Interviewer: The target is a STAS-like domain-containing protein from an unclassified Mucilaginibacter: MSIKIVEVINSRNAMFHPDGLKLYTAIINELNNGAKKVQVDFSDIMVLTTQFLNASFGKLMMEKGMVYFYDKVDVISTDHLKTYNEKFNWVVDNIKNKDSYKPFLNMALS

The starting binder is a nanobody, numbered sequentially rather than by an antibody scheme: QVQLQESGGGLVQPGGSLRLSCAASGTNFRLLNMGWYRQAPGKERELVASITSRGSIAYAESVEGRFTISRDNVKNTLYLQMNSLKPEDTAMYYCRDFNYLSWGQGTQVTVSS

A model of the two together, with the target as the first chain:
Amino acid sequence: MSIKIVEVINSRNAMFHPDGLKLYTAIINELNNGAKKVQVDFSDIMVLTTQFLNASFGKLMMEKGMVYFYDKVDVISTDHLKTYNEKFNWVVDNIKNKDSYKPFLNMALS
Amino acid sequence: QVQLQESGGGLVQPGGSLRLSCAASGTNFRLLNMGWYRQAPGKERELVASITSRGSIAYAESVEGRFTISRDNVKNTLYLQMNSLKPEDTAMYYCRDFNYLSWGQGTQVTVSS
Repeated sequence: MSIKIVEVINSRNAMFHPDGLKLYTAIINELNNGAKKVQVDFSDIMVLTTQFLNASFGKLMMEKGMVYFYDKVDVISTDHLKTYNEKFNWVVDNIKNKDSYKPFLNMALS
Repeated sequence: QVQLQESGGGLVQPGGSLRLSCAASGTNFRLLNMGWYRQAPGKERELVASITSRGSIAYAESVEGRFTISRDNVKNTLYLQMNSLKPEDTAMYYCRDFNYLSWGQGTQVTVSS
């Protein structure tokens, strides 16, 4: 199953926490409907923030764990987003190491 | 883009140890998030351990405390140290890169008395 983020949030700017929750809900709905794996497609996304990723991928990781996330979610079409890996790893690091609940506060200070 | 080659599998007795290696080429290894998967006959492929480029690690419950994932960014190699092996650990083991979604060809681990 493939989820195109621009269609879920009706925007090319993946910036805001409420839009991250829309992506989270879309992923959970597909998995609850029996999908074994969901592809999350970043095609046409122009801007990405840790607030968006924390509310989407971060929420899934916190609720279900990192092993569940990697088993159920493939992320595609991120080559045009130069900071995707950095932002993704910030979300993962904050969940695993220290203050995992609100990593966007840490990103805003940096 | 990324080519991955596993090695180090083999036959061991219960309680034994093996160290798997995954050599990566074709990209900057130190930037990859990576993991080890396994697939037993008739079962789905499952993640057993993951490590980010910054060193954040996660384990499946079934292997935590027995398996250790690590990476060597100079040698461009991912490792899985497997201790206290059980017959249930018998599987084909694959490394995976999470950035380009590449798989290795796998290395067989067989734990049998």

Designer: Every structure and every change in binding described here is predicted, not measured.

Interviewer: What does R96F, in the binder's CDR3, do?

Designer: Predicted affinity decreases sharply. The binder's R96 forms a salt bridge with the target's D74, although it also lies near the like charge of target K37. With phenylalanine, the binder cannot be placed reliably. Losing the salt bridge probably costs more than relieving the repulsion gains, and R96 stays.

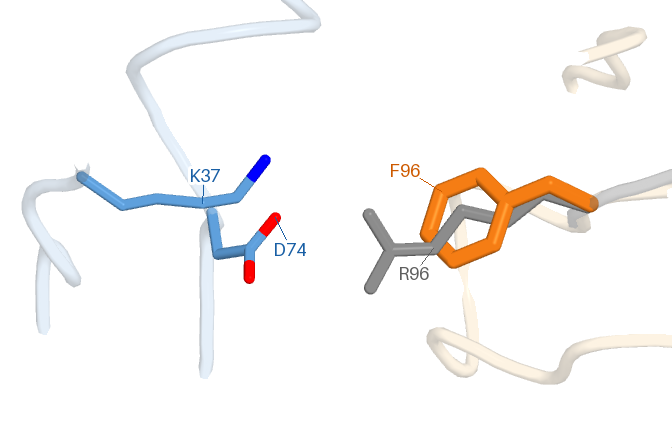
R96F laid onto the earlier design's pose, with the old side chain in gray, the new one in orange and target residues K37 and D74 in blue. Only one of the repeated predictions is pictured each time, with dashes for its possible hydrogen bonds; the discussion ignores those that don't recur across predictions.

Interviewer: And N99T, in the same loop?

Designer: It increases predicted affinity and becomes the best design so far. Asparagine and threonine both hydrogen-bond to the target's N85, so the contacts don't explain the gain.

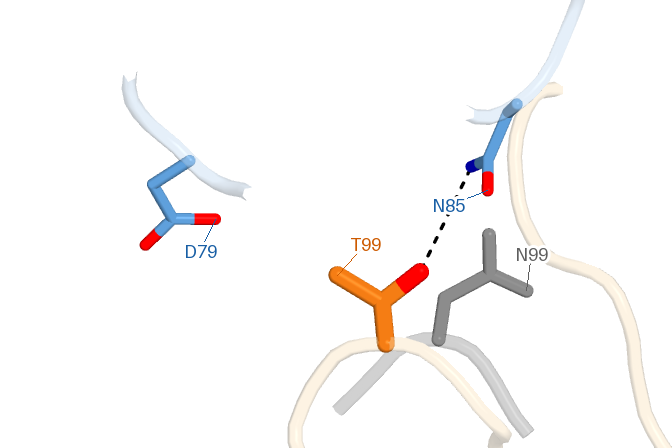
N99T with the target's D79 and N85.

Interviewer: With T99 in place, how does F98P fare next door?

Designer: There is a large decrease in predicted affinity. F98 rests against the target's Y70, whereas the proline variant has no dependable bound structure. Proline removes the aromatic ring and constrains the backbone, and either could be responsible.

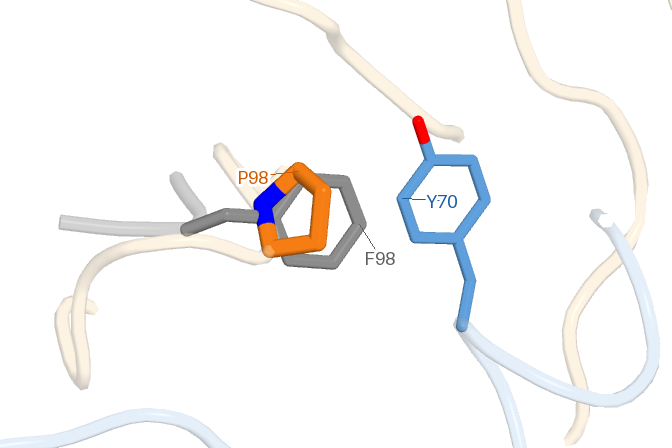
F98P beside the target's Y70.

Interviewer: What about T99D?

Designer: Predicted affinity decreases steeply, so threonine remains. T99 hydrogen-bonds to the target's N85, but with aspartate the binding mode is uncertain. A negative charge may be unwelcome so near the target's D79.

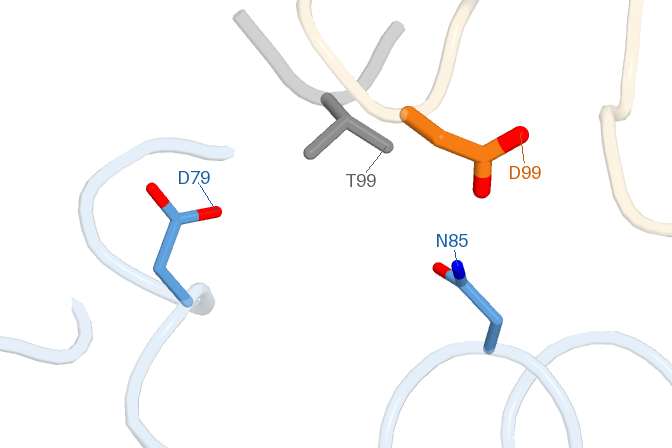
T99D with target residues D79 and N85.

Interviewer: What happens with S56T and A58V together in CDR2?

Designer: Predicted affinity increases, and both mutations join the best design so far. T56 keeps serine's hydrogen bond to the target's D93 and adds packing against its V92 and K96. V58 touches target M66, as alanine does, and the binder's L101 gains contact with target I76. The slightly larger side chains plausibly fill the interface better, though neither mutation can be credited alone.

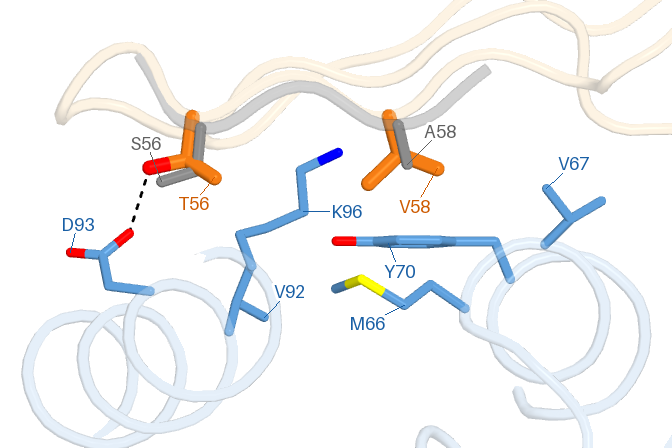
S56T and A58V with the target's M66, V67, Y70, V92, D93 and K96.

Interviewer: How does T56N compare with that design?

Designer: It decreases predicted affinity. Asparagine retains the hydrogen bond to target D93 and the contact with V92, but no longer lies against the target's K96. The binder's T52 also loses contact with target N89. Threonine's shape seems to matter beyond its hydrogen bond, and it is kept.

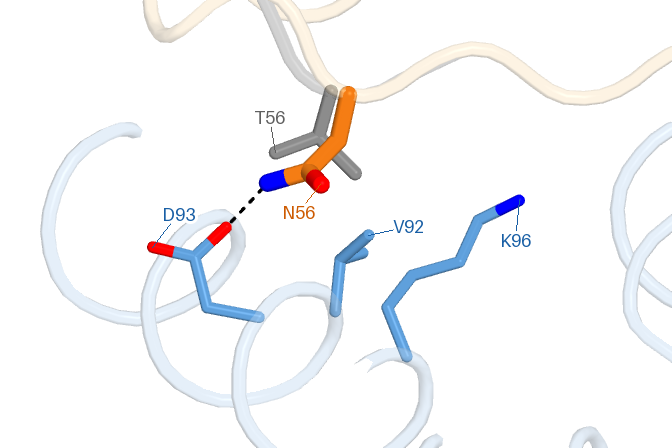
T56N among target residues V92, D93 and K96.

Interviewer: And S50L, at the start of CDR2?

Designer: Predicted affinity decreases greatly. The small S50 sits against the target's Y70, and with leucine no convincing complex emerges. There may be too little room for a larger side chain.

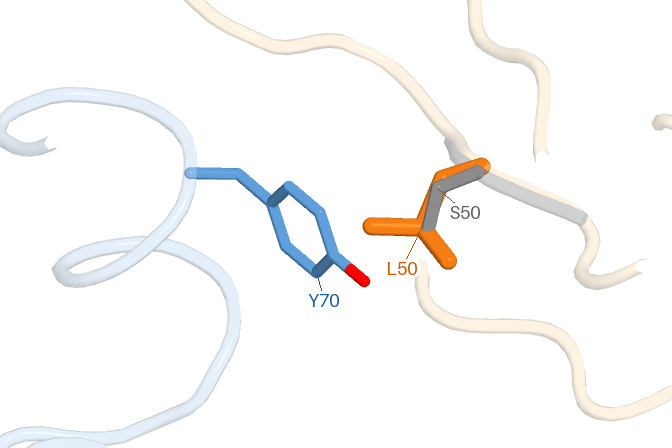
S50L next to the target's Y70.

Interviewer: What comes of pairing V58D in CDR2 with T99S in CDR3?

Designer: A large decrease in predicted affinity, so neither is carried forward. V58 contacts the target's M66 and T99 bonds to its N85, but the variant's placement is too uncertain to assign contacts. Aspartate brings a charge to a hydrophobic contact, while serine lacks threonine's methyl group. Either could contribute.

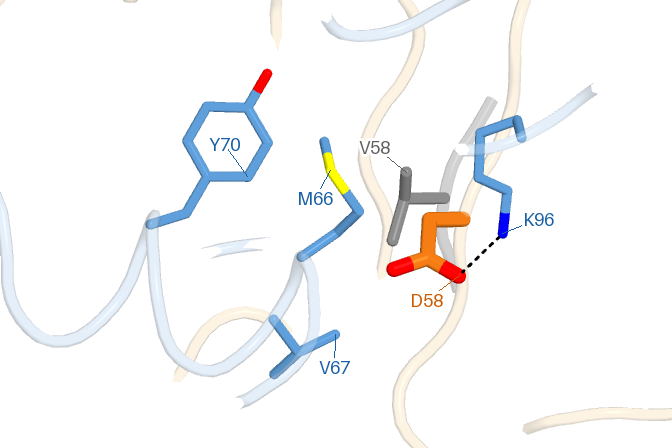
V58D with the target's M66, V67, Y70 and K96.

Interviewer: How about N33H in CDR1 with L101F in CDR3?

Designer: Predicted affinity decreases. H33 trades a hydrogen bond to target N89 for one to Y70, and lies against the target's Y70, F88, N89 and V92. F101 leaves target I76 for V75, T78 and Y84. The binder's S50 and T52 gain interactions, but its T52, S53 and R54 all lose theirs with target N89. Those losses may outweigh the new contacts, though the mutations' effects cannot be separated.

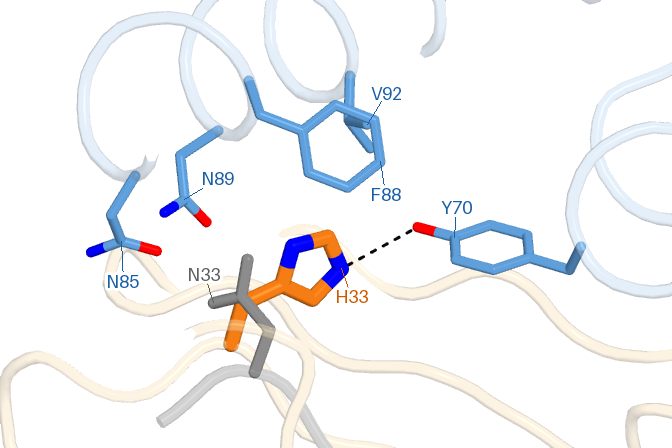
N33H with target residues Y70, N85, F88, N89 and V92.

Interviewer: Back in CDR2, what does S50R do?

Designer: It sharply decreases predicted affinity. Arginine touches the target's Y70, as serine does, but the packing around that ring changes: the binder's V58 gains contact and its F98 loses it. Together with the leucine variant, this suggests that position 50 needs to be small.

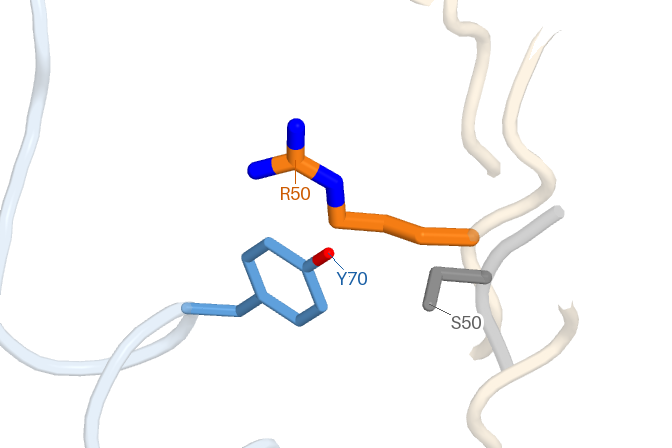
S50R beside target residue Y70.

Interviewer: And S53Y, further along that loop?

Designer: Predicted affinity decreases markedly. Serine's hydrogen bond to target N89 gives way to tyrosine packing against N85 and N89. The binder's T99 gains packing with N85 too, but its R54 loses both the N89 contact and a salt bridge to target D93. The bulky ring appears to disrupt the surrounding polar network.

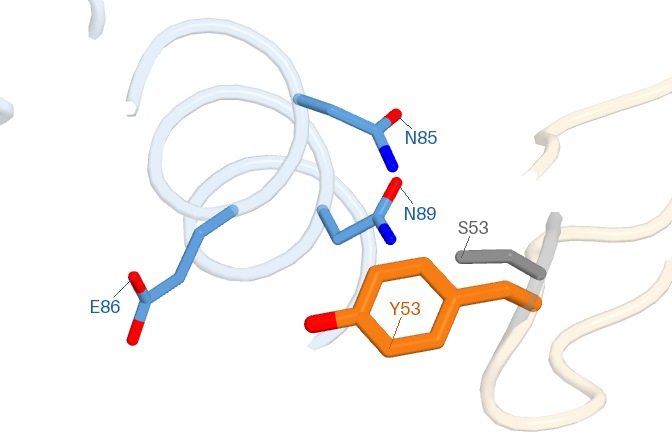
S53Y with the target's N85, E86 and N89.

Interviewer: What is the effect of F98Q in CDR3?

Designer: Predicted affinity decreases, and phenylalanine stays. Glutamine still lies against the target's Y70, but its flexible, polar side chain is probably a poorer partner for that ring than a hydrophobic one.

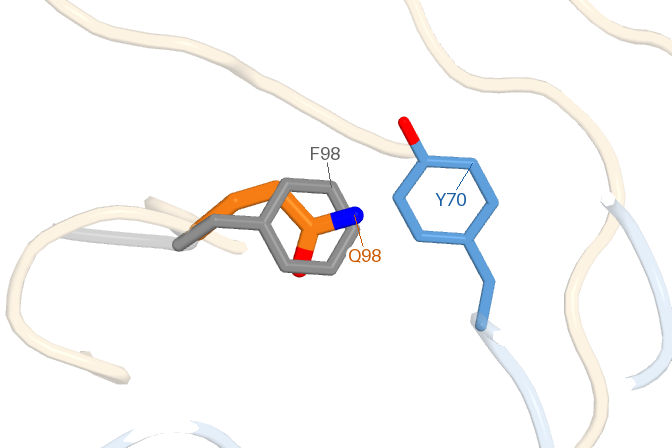
F98Q next to target residue Y70.

Interviewer: How does Y59G, in CDR2, turn out?

Designer: Predicted affinity is essentially unchanged, so the mutation is not adopted. Tyrosine and glycine both only graze the target's V67, while the binder's V58 gains contact with target Y70 in the variant. The side chain at 59 seems to contribute little to the interface.

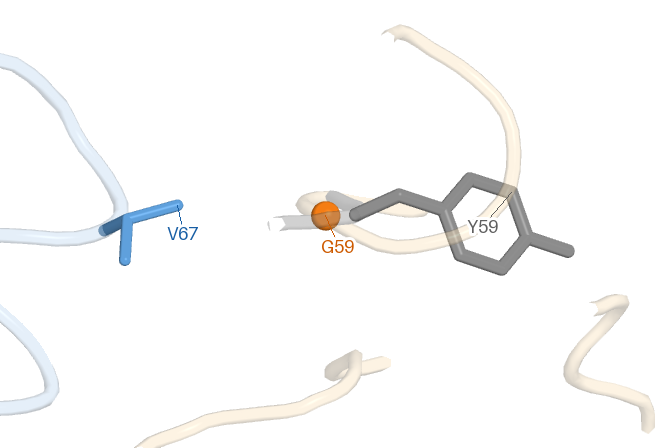
Y59G with the target's V67.

Interviewer: What about N33G in CDR1 combined with S53R in CDR2?

Designer: The pair greatly decreases predicted affinity. N33 and S53 both hydrogen-bond to the target's N89, and replacing them leaves no trustworthy binding mode. Glycine removes one bonding side chain and arginine may crowd the other site, but their shares of the loss are unknown.

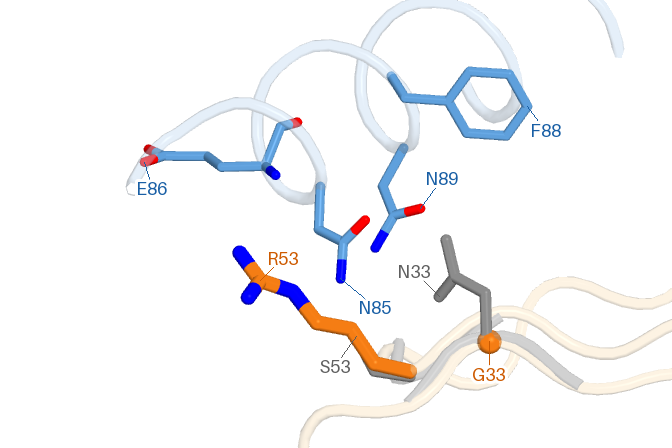
N33G and S53R laid onto the earlier design's pose, with target residues N85, E86, F88 and N89.

Interviewer: And T52L in CDR2 with F98E in CDR3?

Designer: Predicted affinity decreases steeply. L52 keeps threonine's contact with target N89 and adds V92, but E98 hardly reaches target Y70, where phenylalanine packs. The binder's Y37 loses its hydrogen bond to the Y70 backbone. Its R54 and T56 lose packing with target N89 and V92 respectively, although T99 gains some with N85. A charge beside Y70 is a plausible cause, but leucine may also disturb CDR2.

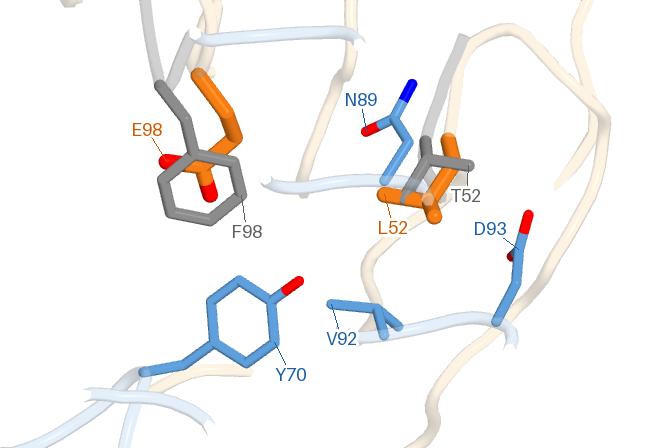
T52L and F98E with the target's Y70, N89, V92 and D93.

Interviewer: What does F98L do on its own?

Designer: It leaves predicted affinity about level, and F98 is retained. Leucine preserves the packing against target Y70, though the binder's L101 loses contact with target I76. Compared with glutamine, this suggests that hydrophobic bulk matters more here than aromaticity.

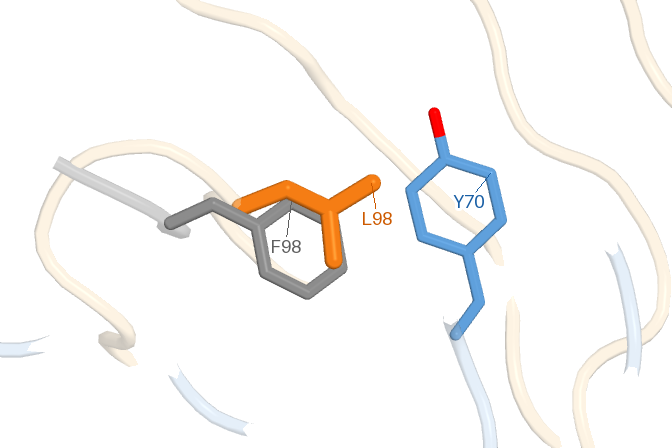
F98L alongside the target's Y70.

Interviewer: How does Y100K, also in CDR3, fare?

Designer: Predicted affinity increases, making this the best design so far. Tyrosine only brushes the target's D79, whereas lysine forms a salt bridge with it. The binder's T99 meanwhile exchanges its hydrogen bond to target N85 for packing against Y84. The new charge pair is the likeliest source of the gain.

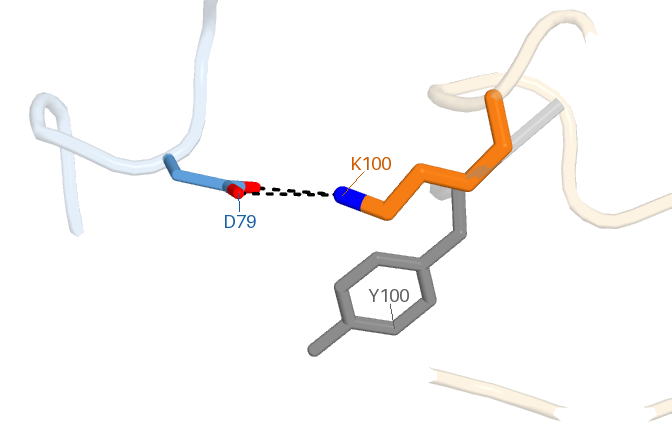
Y100K with target residue D79.

Interviewer: With K100 included, what happens with S53G in CDR2?

Designer: There is a large decrease in predicted affinity. Glycine loses serine's hydrogen bond to target N89 and scarcely meets that residue. A new contact between the binder's T52 and target V92 does not compensate. Since tyrosine also fares badly here, the site seems to need a hydroxyl on a short side chain.

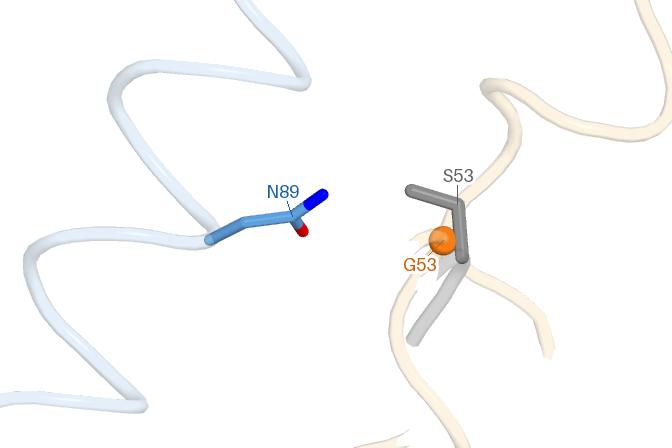
S53G beside the target's N89.

Interviewer: And T52F with I57K, both in CDR2?

Designer: Predicted affinity decreases sharply, and neither is kept. T52 rests against target N89 and I57 makes a backbone hydrogen bond to target K96, but the variant cannot be positioned with confidence. Phenylalanine may be too large, or lysine may be repelled by K96. The pair leaves that open.

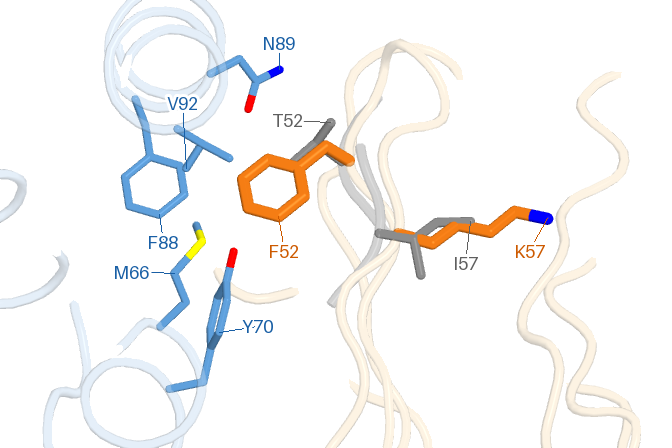
T52F and I57K laid onto the earlier design's pose, with the target's M66, Y70, F88, N89 and V92.

Interviewer: Which design is best overall?

Designer: The one carrying S56T, A58V, N99T and Y100K. Its predicted affinity increases greatly over the start, and its interface is modelled with confidence. Its sequence is: QVQLQESGGGLVQPGGSLRLSCAASGTNFRLLNMGWYRQAPGKERELVASITSRGTIVYAESVEGRFTISRDNVKNTLYLQMNSLKPEDTAMYYCRDFTKLSWGQGTQVTVSS

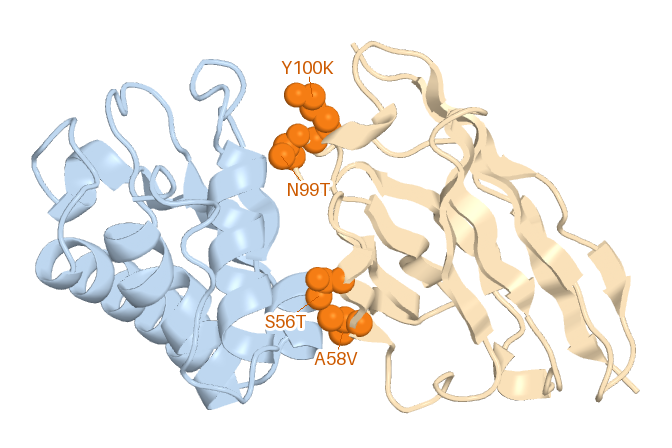
The whole final complex, with the target in pale blue, the binder in pale orange and the side chains that differ from the start as orange spheres.

Interviewer: What does this target want from a binder?

Designer: Along the target helix bearing N89, V92, D93 and K96, the predictions favor compact polar side chains. The binder's N33 and S53 hydrogen-bond to N89, T52 packs against it, and T56 combines packing with a hydrogen bond to D93. The longer R54 adds a salt bridge to D93.

Around the target's M66 and Y70, they favor a small serine at binder position 50 and a hydrophobic phenylalanine or leucine at 98. Valine fits at 58, though its benefit is seen only together with T56. The framework's Y37 and L47 also contact Y70, and E44 pairs with target K36, but none of those positions is varied.

In CDR3, they favor positive charges facing the target's aspartates, R96 opposite D74 and K100 opposite D79, with a neutral threonine at 99.

They disfavor bulk at 50, glycine or tyrosine at 53, proline or glutamine at 98, aspartate at 99, and phenylalanine in place of R96. Extra contacts alone do not ensure higher predicted affinity, especially when they come at the expense of the network around the target's N89.